The target is a helix-turn-helix transcriptional regulator from Bacillaceae, possibly a single domain of it.

Target sequence: MSNKGMDRINTAIGDFGGLLRDYRLEHHLSLQDLSEIVGYSPSYIWRIEKNKRFPELETRMKILISLWSMEDIYMYLQEIVSKESNAG

Starting nanobody, numbered sequentially along the chain: QVQLQESGGGLVQPGGSLRLSCAASGFTDIILIMRWYRQAPGEEREFVAFIIVFSGTTNYADSVKGRFTISRDNGKNTLYLQMNSLKPEDTAVYFCVAKIIGLRDSWGQGTQVTVSS

The predicted pose of the binder on its target:
Amino acid sequence: MSNKGMDRINTAIGDFGGLLRDYRLEHHLSLQDLSEIVGYSPSYIWRIEKNKRFPELETRMKILISLWSMEDIYMYLQEIVSKESNAG
Amino acid sequence: QVQLQESGGGLVQPGGSLRLSCAASGFTDIILIMRWYRQAPGEEREFVAFIIVFSGTTNYADSVKGRFTISRDNGKNTLYLQMNSLKPEDTAVYFCVAKIIGLRDSWGQGTQVTVSS
């Protein structure tokens, strides 16, 4: 697995709004376009991107399944579990 | 698995037109976005256009707006790129790309477009 893959996963954990904005801009998507892909309103997406809203894990997973492969999502979950174990 | 096969590339004079096709086959239950990218020798891949499958929403790189039209055949999982008013700077290998829910993006092998007198 490349360092870019782990960088994306670490960003998703530490700054999900930043990950979402970076994905949207990299793929030339407006807020409306991303809304049509992930099924959340443009204003909700905007609030996430600006770090005015912090979605729970379930919502993050629903968004990510439209953007990432299941392999990347599995690695994301593994890293989240790892960080929670260390926090305990 | 999803396989993508581009066709329709070739040699054309400046000002000419070409229509590229991309046929999707395999397990394609849900395709979310289809895109065209292009790559000229020695350069990075460049976004050309996308279409969001369920809404039909399209977008284009500024360099091709007004000259290129992306579309797709709802019944056949076939993506098209109509390229008009072609310029030498449009010379590139053109790639079809599909995003399917939960999978890595699928890329075709590419089709060469050459705009030269």

All structures and effects on binding here are computed, and none has been measured.

## Candidate 1: F54H

Phe54, in the binder's CDR2, has no lasting contact with the target. The F54H variant is predicted to keep about the same affinity. Histidine also stays off the interface, so exchanging one ring for a more polar one seems to matter little. The starting design remains the current lead.

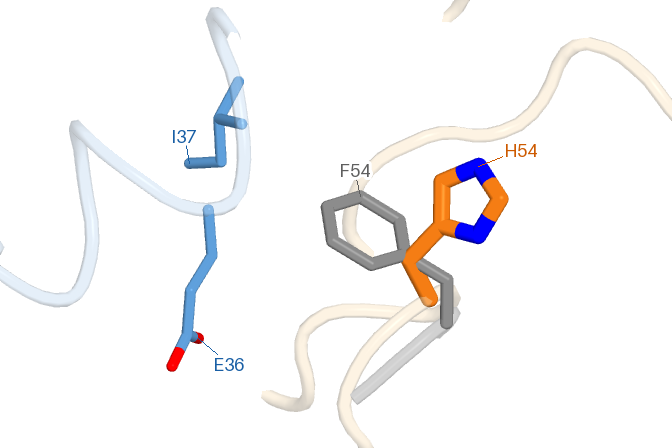
F54H near the target's Glu36 and Ile37, with the old side chain in gray, the new one in orange and target residues in blue. Only one of the repeated predictions is pictured each time, with dashes for its possible hydrogen bonds; only those that persist from model to model count as bonds in the text.

## Candidate 2: F50Q

The binder's Phe50, also in CDR2, rests against the target's His28, Leu29 and Asp33. F50Q is predicted to make the binder looser than the current lead and is dropped. The variant cannot be placed reliably on the target. A flexible, polar glutamine is probably a poor substitute for the ring's broad, flat face.

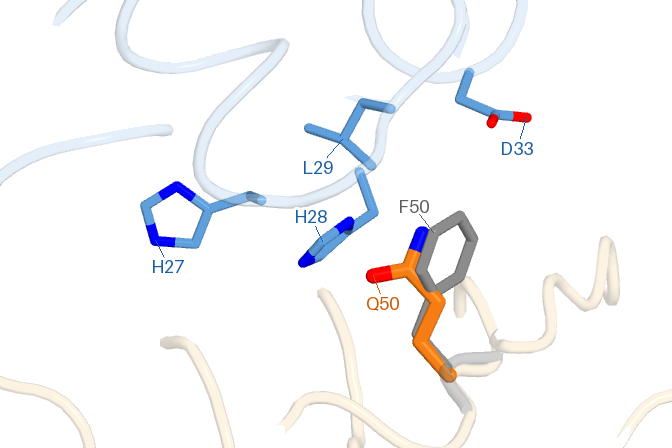
F50Q, overlaid on the lead's pose, with the target's His27, His28, Leu29 and Asp33.

## Candidate 3: K99R

Lys99, in the binder's CDR3, lies against the target's Leu67 and hydrogen-bonds to the backbone of Leu67 and Trp68. The K99R variant's modelled grip is looser than before, so lysine stays. The binding geometry becomes uncertain. Arginine retains the charge, which suggests that the size or shape of the charged tip matters too.

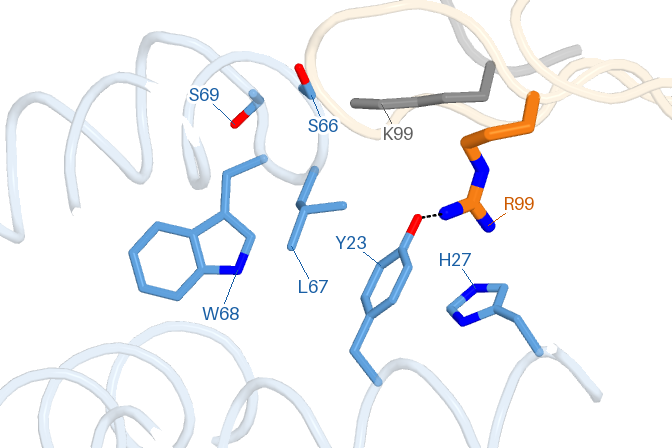
K99R with the target's Tyr23, His27, Ser66, Leu67, Trp68 and Ser69.

## Candidate 4: K99N

This mutation replaces the same binder lysine, which meets the target at Leu67 and Trp68, with asparagine. The K99N variant loses predicted affinity and is set aside. No dependable arrangement of the complex emerges. Asparagine can donate hydrogen bonds, but it is neutral and probably too short to reach the same backbone oxygens.

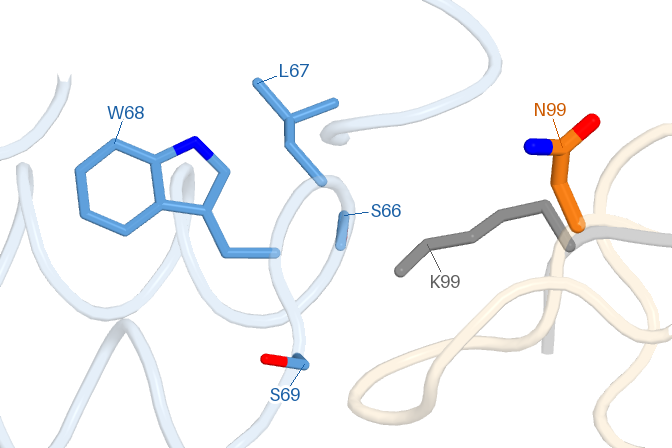
K99N with the target's Ser66, Leu67, Trp68 and Ser69.

## Candidate 5: F54G

The binder's Phe54, which holds no contact with the target, is reduced to glycine. F54G is expected to make a tighter binder, and it becomes the current lead. Gly54 makes no contact either, but neighboring Ser55 now nestles against the target's Glu36. Since histidine made little difference, the gain may come from removing the ring altogether, or from glycine's backbone freedom letting CDR2 settle.

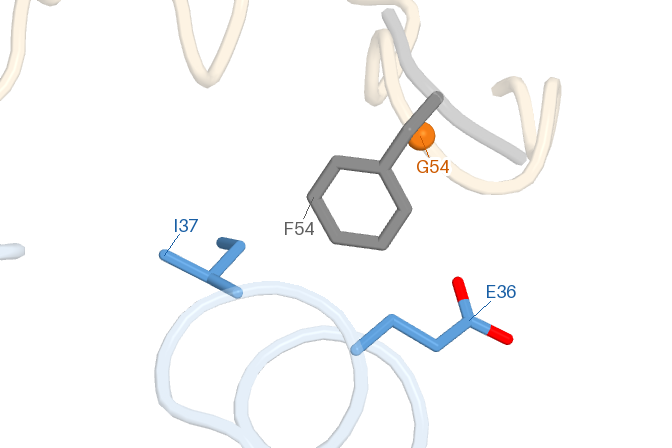
F54G near the target's Glu36 and Ile37.

## Candidate 6: I100A

Ile100, in the binder's CDR3, does not engage the target consistently. The I100A variant's computed grip is tighter than before, and the mutation joins F54G in the current lead. Alanine also stays clear of the target, while adjacent Lys99 gains packing against the target's Trp68. Removing a bulky, branched side chain may help the loop position that lysine.

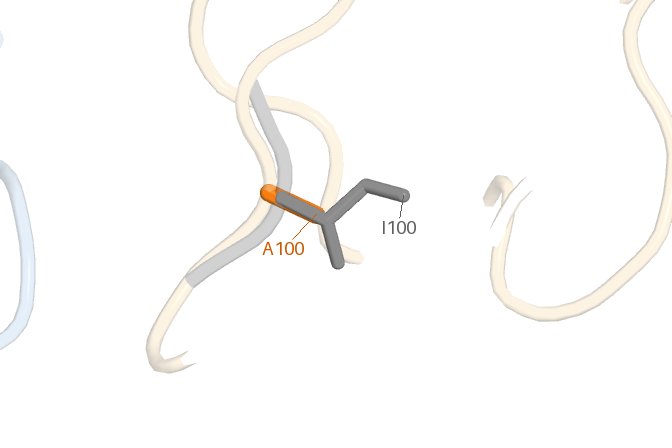
I100A, with no target residue close enough to be drawn.

## Candidate 7: G102L

The binder's Gly102, in CDR3, forms backbone-to-backbone hydrogen bonds with the target's Ile65 and Met70. The G102L variant suffers a large loss of predicted affinity and is not kept. Leucine preserves those bonds and adds packing against Ile65, so the contacts do not explain the loss. The loop may need a conformation that glycine adopts easily and other residues only with strain.

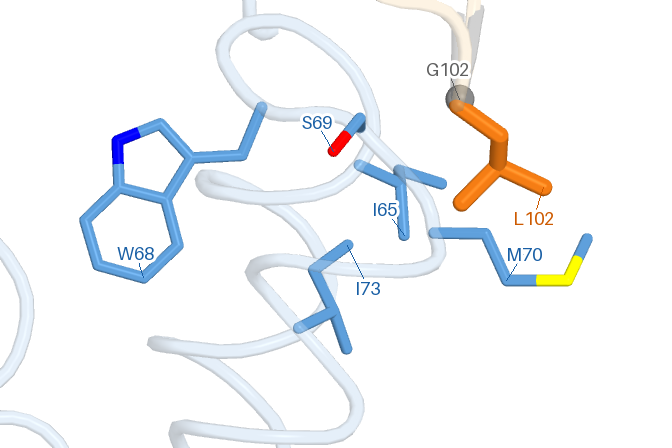
G102L with the target's Ile65, Trp68, Ser69, Met70 and Ile73.

## Candidate 8: K99R

Arginine is tried again, now in the lead carrying F54G and I100A. Here the binder's Lys99 lies against the target's Leu67 and Trp68 and hydrogen-bonds to the Trp68 backbone. K99R again gives a looser binder in the prediction and is dropped. Arginine retains the packing and bonds to the backbone of Ser66, Leu67 and Trp68. That richer network leaves the loss unexplained, though the wider tip may be awkward to accommodate.

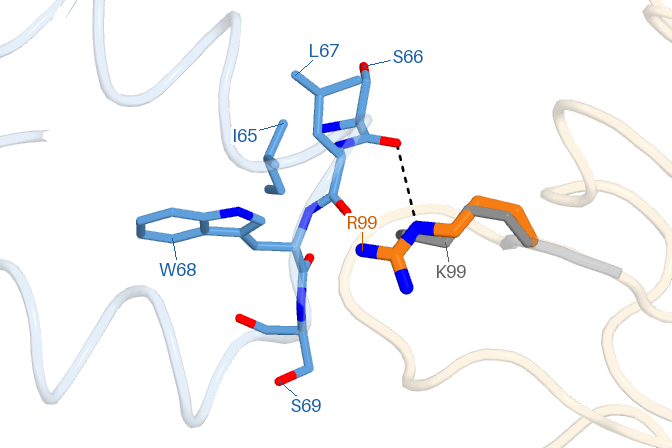
K99R with the target's Ile65, Ser66, Leu67, Trp68 and Ser69.

## Candidate 9: F50L

In the current lead, the binder's Phe50 covers the target's Leu29 and Asp33. The F50L variant's predicted grip is far looser than before, so phenylalanine stays.

Leucine touches His28 and Leu29 but leaves Asp33, and contacts shift elsewhere. The binder's Ile33 gains packing with the target's Ile37, while its Arg35 and Asn59 gain hydrogen bonds to His27 and Asp33, respectively. Packing is lost between binder Ile52 and target Glu36, and between binder Lys99 and target Trp68. Taken with F50Q, this suggests that the ring's shape helps seat the binder and that hydrophobicity alone is insufficient.

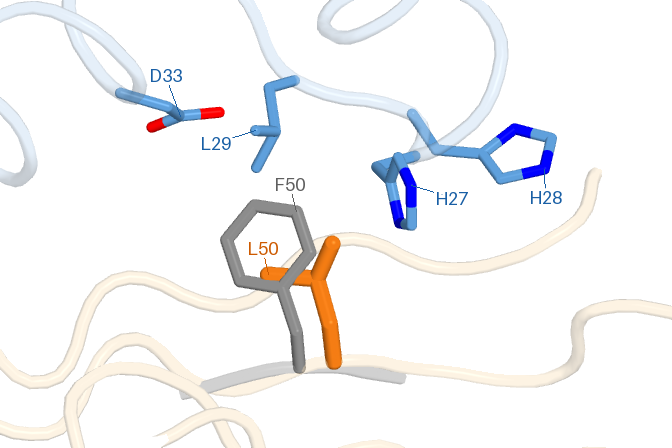
F50L with the target's His27, His28, Leu29 and Asp33.

## Candidate 10: T57S

Thr57, in the binder's CDR2, hydrogen-bonds to the target's Glu36. The T57S variant is expected to keep roughly the same affinity, and the lead is unchanged. Serine makes the same bond, suggesting that the hydroxyl does the work and threonine's methyl adds little.

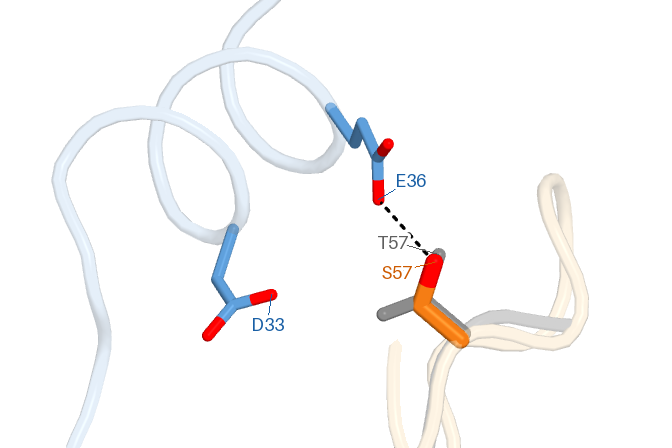
T57S with the target's Asp33 and Glu36.

## Candidate 11: S55G

The binder's Ser55, in CDR2, both hydrogen-bonds to the target's Glu36 and sits against it. S55G is predicted to loosen binding relative to the current lead and is not carried forward. Glycine maintains neither contact. The likely cost is the hydroxyl, a good donor to the glutamate's carboxylate.

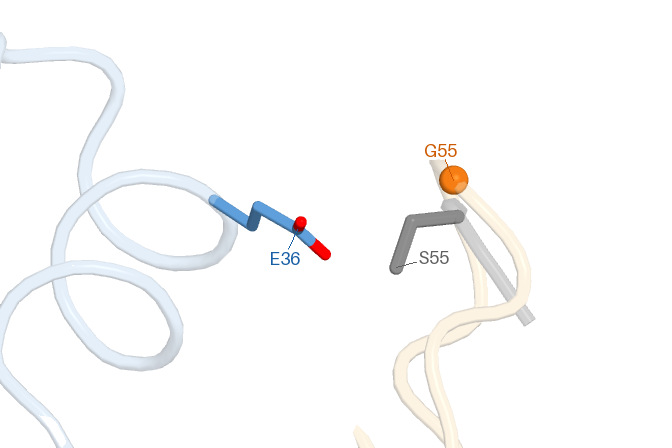
S55G with the target's Glu36.

## Candidate 12: G102Q

Glutamine replaces the binder's Gly102, whose backbone pairs with that of the target's Ile65 and Met70. The G102Q variant's modelled grip is much looser than before, and glycine is retained. The variant's position on the target is unresolved. With polar and nonpolar replacements both faring badly, the difficulty may be having a side chain here at all.

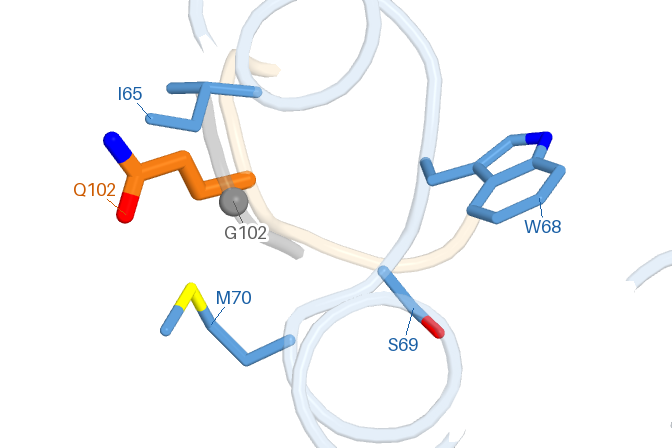
G102Q with the target's Ile65, Trp68, Ser69 and Met70.

## Candidate 13: R35L

Arg35, assigned to the binder's CDR1, only grazes the target's Tyr23 and His27. The R35L variant loses a great deal of predicted affinity and is discarded. No trustworthy placement is found, and such light contacts hardly explain so large an effect. Arginine may support nearby binder residues or complement the target's acidic surface.

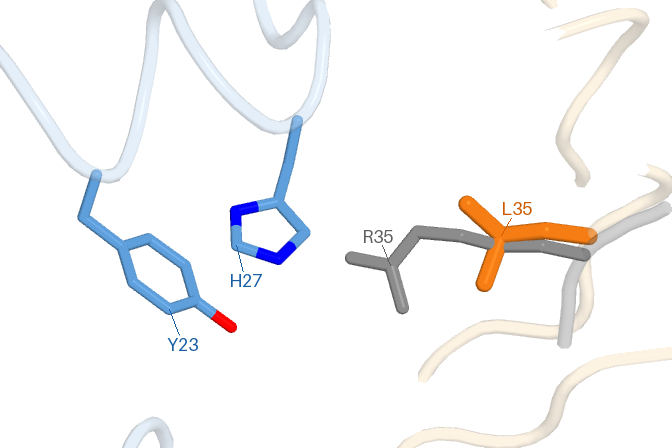
R35L with the target's Tyr23 and His27.

## Candidate 14: I101M

The binder's Ile101, in CDR3, leans on Ile65 in a target helix. I101M is computed to make the binder tighter and joins F54G and I100A in the current lead. Methionine touches the same residue, so no new partner accounts for the gain. Its flexible, unbranched chain may fit Ile65 more comfortably.

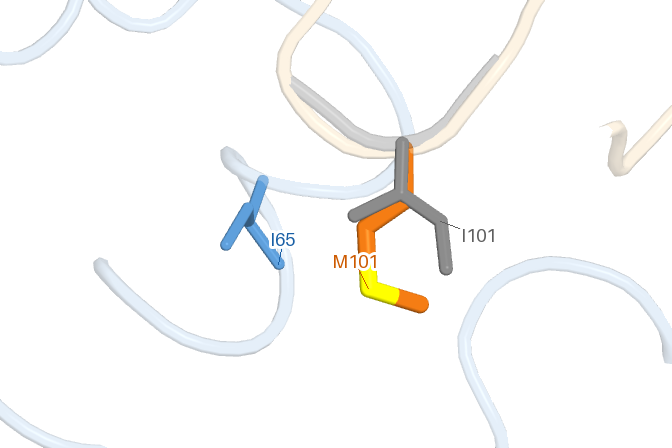
I101M with the target's Ile65.

## Candidate 15: I33S

Ile33, in the binder's CDR1, brushes the target's Leu29 and Ile37. The I33S variant's expected grip is far looser than before, so isoleucine stays. Serine holds no contact with the target, and the binder's Lys99 loses its packing against Trp68. Isoleucine may fill nonpolar space and brace the neighboring loops, which a small polar residue would do poorly.

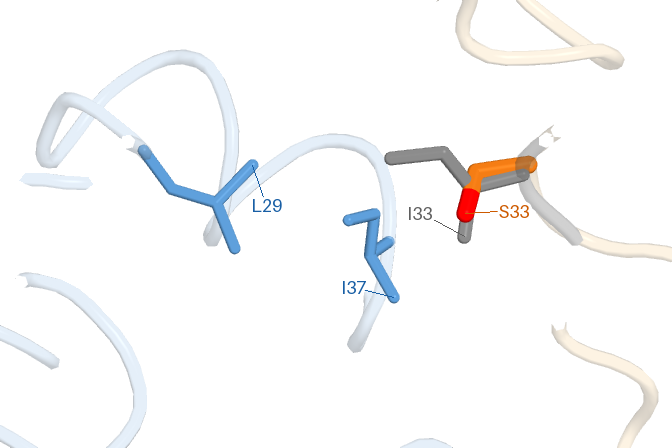
I33S with the target's Leu29 and Ile37.

## Candidate 16: K99L

Leucine replaces the binder's Lys99, which lies along the target's Leu67 and Trp68 and bonds to the Trp68 backbone. The K99L variant shows a steep loss of predicted affinity and is dropped. Its binding geometry is uncertain. Leucine's side chain offers packing but no hydrogen bond donor. Together with the arginine and asparagine results, this points to a need for lysine's slender reach and compact charged tip.

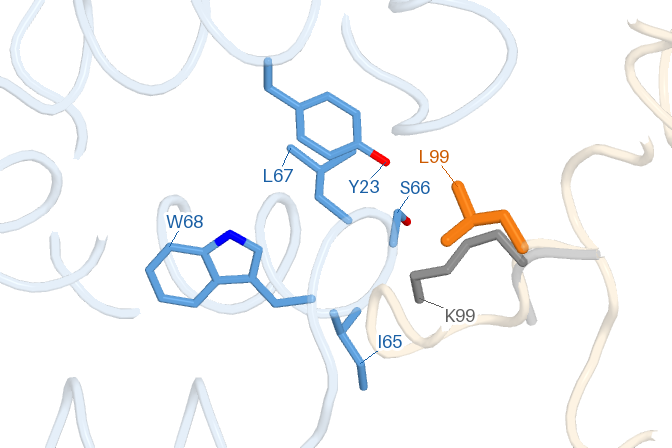
K99L, overlaid on the lead's pose, with the target's Tyr23, Ile65, Ser66, Leu67 and Trp68.

## Candidate 17: G102P

Proline replaces the binder's Gly102 at its backbone pairing with the target's Ile65 and Met70. G102P is predicted to make a far looser binder than the current lead and is not kept. The complex has no reliable modelled arrangement. Proline lacks an amide hydrogen and restricts the backbone, probably compounding the difficulty seen with leucine and glutamine.

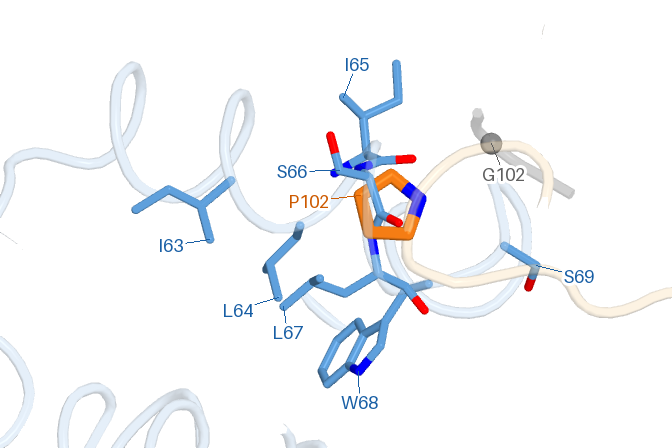
G102P, overlaid on the lead's pose, with the target's Ile63 through Ser69.

## The resulting design

The best design carries F54G, I100A and I101M. It is predicted to bind far better than the starting nanobody, and its interface is modelled with confidence.

Final sequence: QVQLQESGGGLVQPGGSLRLSCAASGFTDIILIMRWYRQAPGEEREFVAFIIVGSGTTNYADSVKGRFTISRDNGKNTLYLQMNSLKPEDTAVYFCVAKAMGLRDSWGQGTQVTVSS

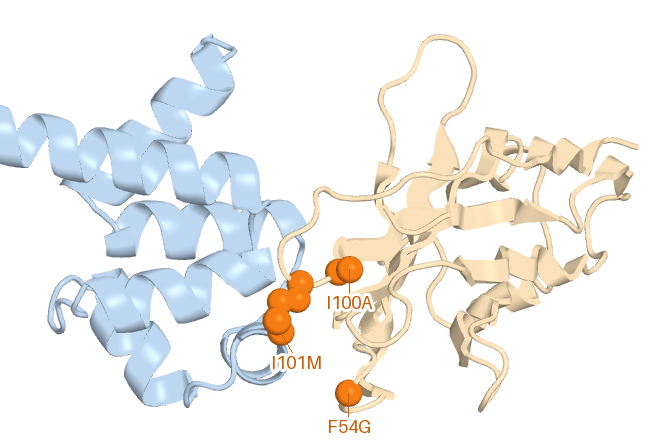
The whole final complex, with the target in pale blue, the binder in pale orange and side chains that differ from the start as orange spheres.

## What this target wants

Along the target's stretch from Ile65 to Asp72, the predictions favor a CDR3 with lysine at 99 against Leu67 and Trp68, methionine at 101 against Ile65, and glycine at 102 for backbone pairing with Ile65 and Met70. The binder's Arg104 touches Ser69 and forms salt bridges with Glu71 and Asp72, though it is never varied.

Across the target's His27 to Ile37, they favor phenylalanine at binder position 50 over Leu29 and Asp33, and hydroxyls facing Glu36: serine at 55 and either threonine or serine at 57. The binder's Ile33 and Arg35 are worth keeping despite their modest contacts. Its Leu32, Phe47 and Ile52 add packing but are untested.

At binder positions 54 and 100, which do not engage the target, the predictions prefer glycine and alanine, respectively. They argue against replacing Lys99, adding a side chain at 102, or removing the ring at 50 or the hydroxyl at 55. Extra contacts alone are a poor guide, since G102L and K99R can both add them while losing predicted affinity.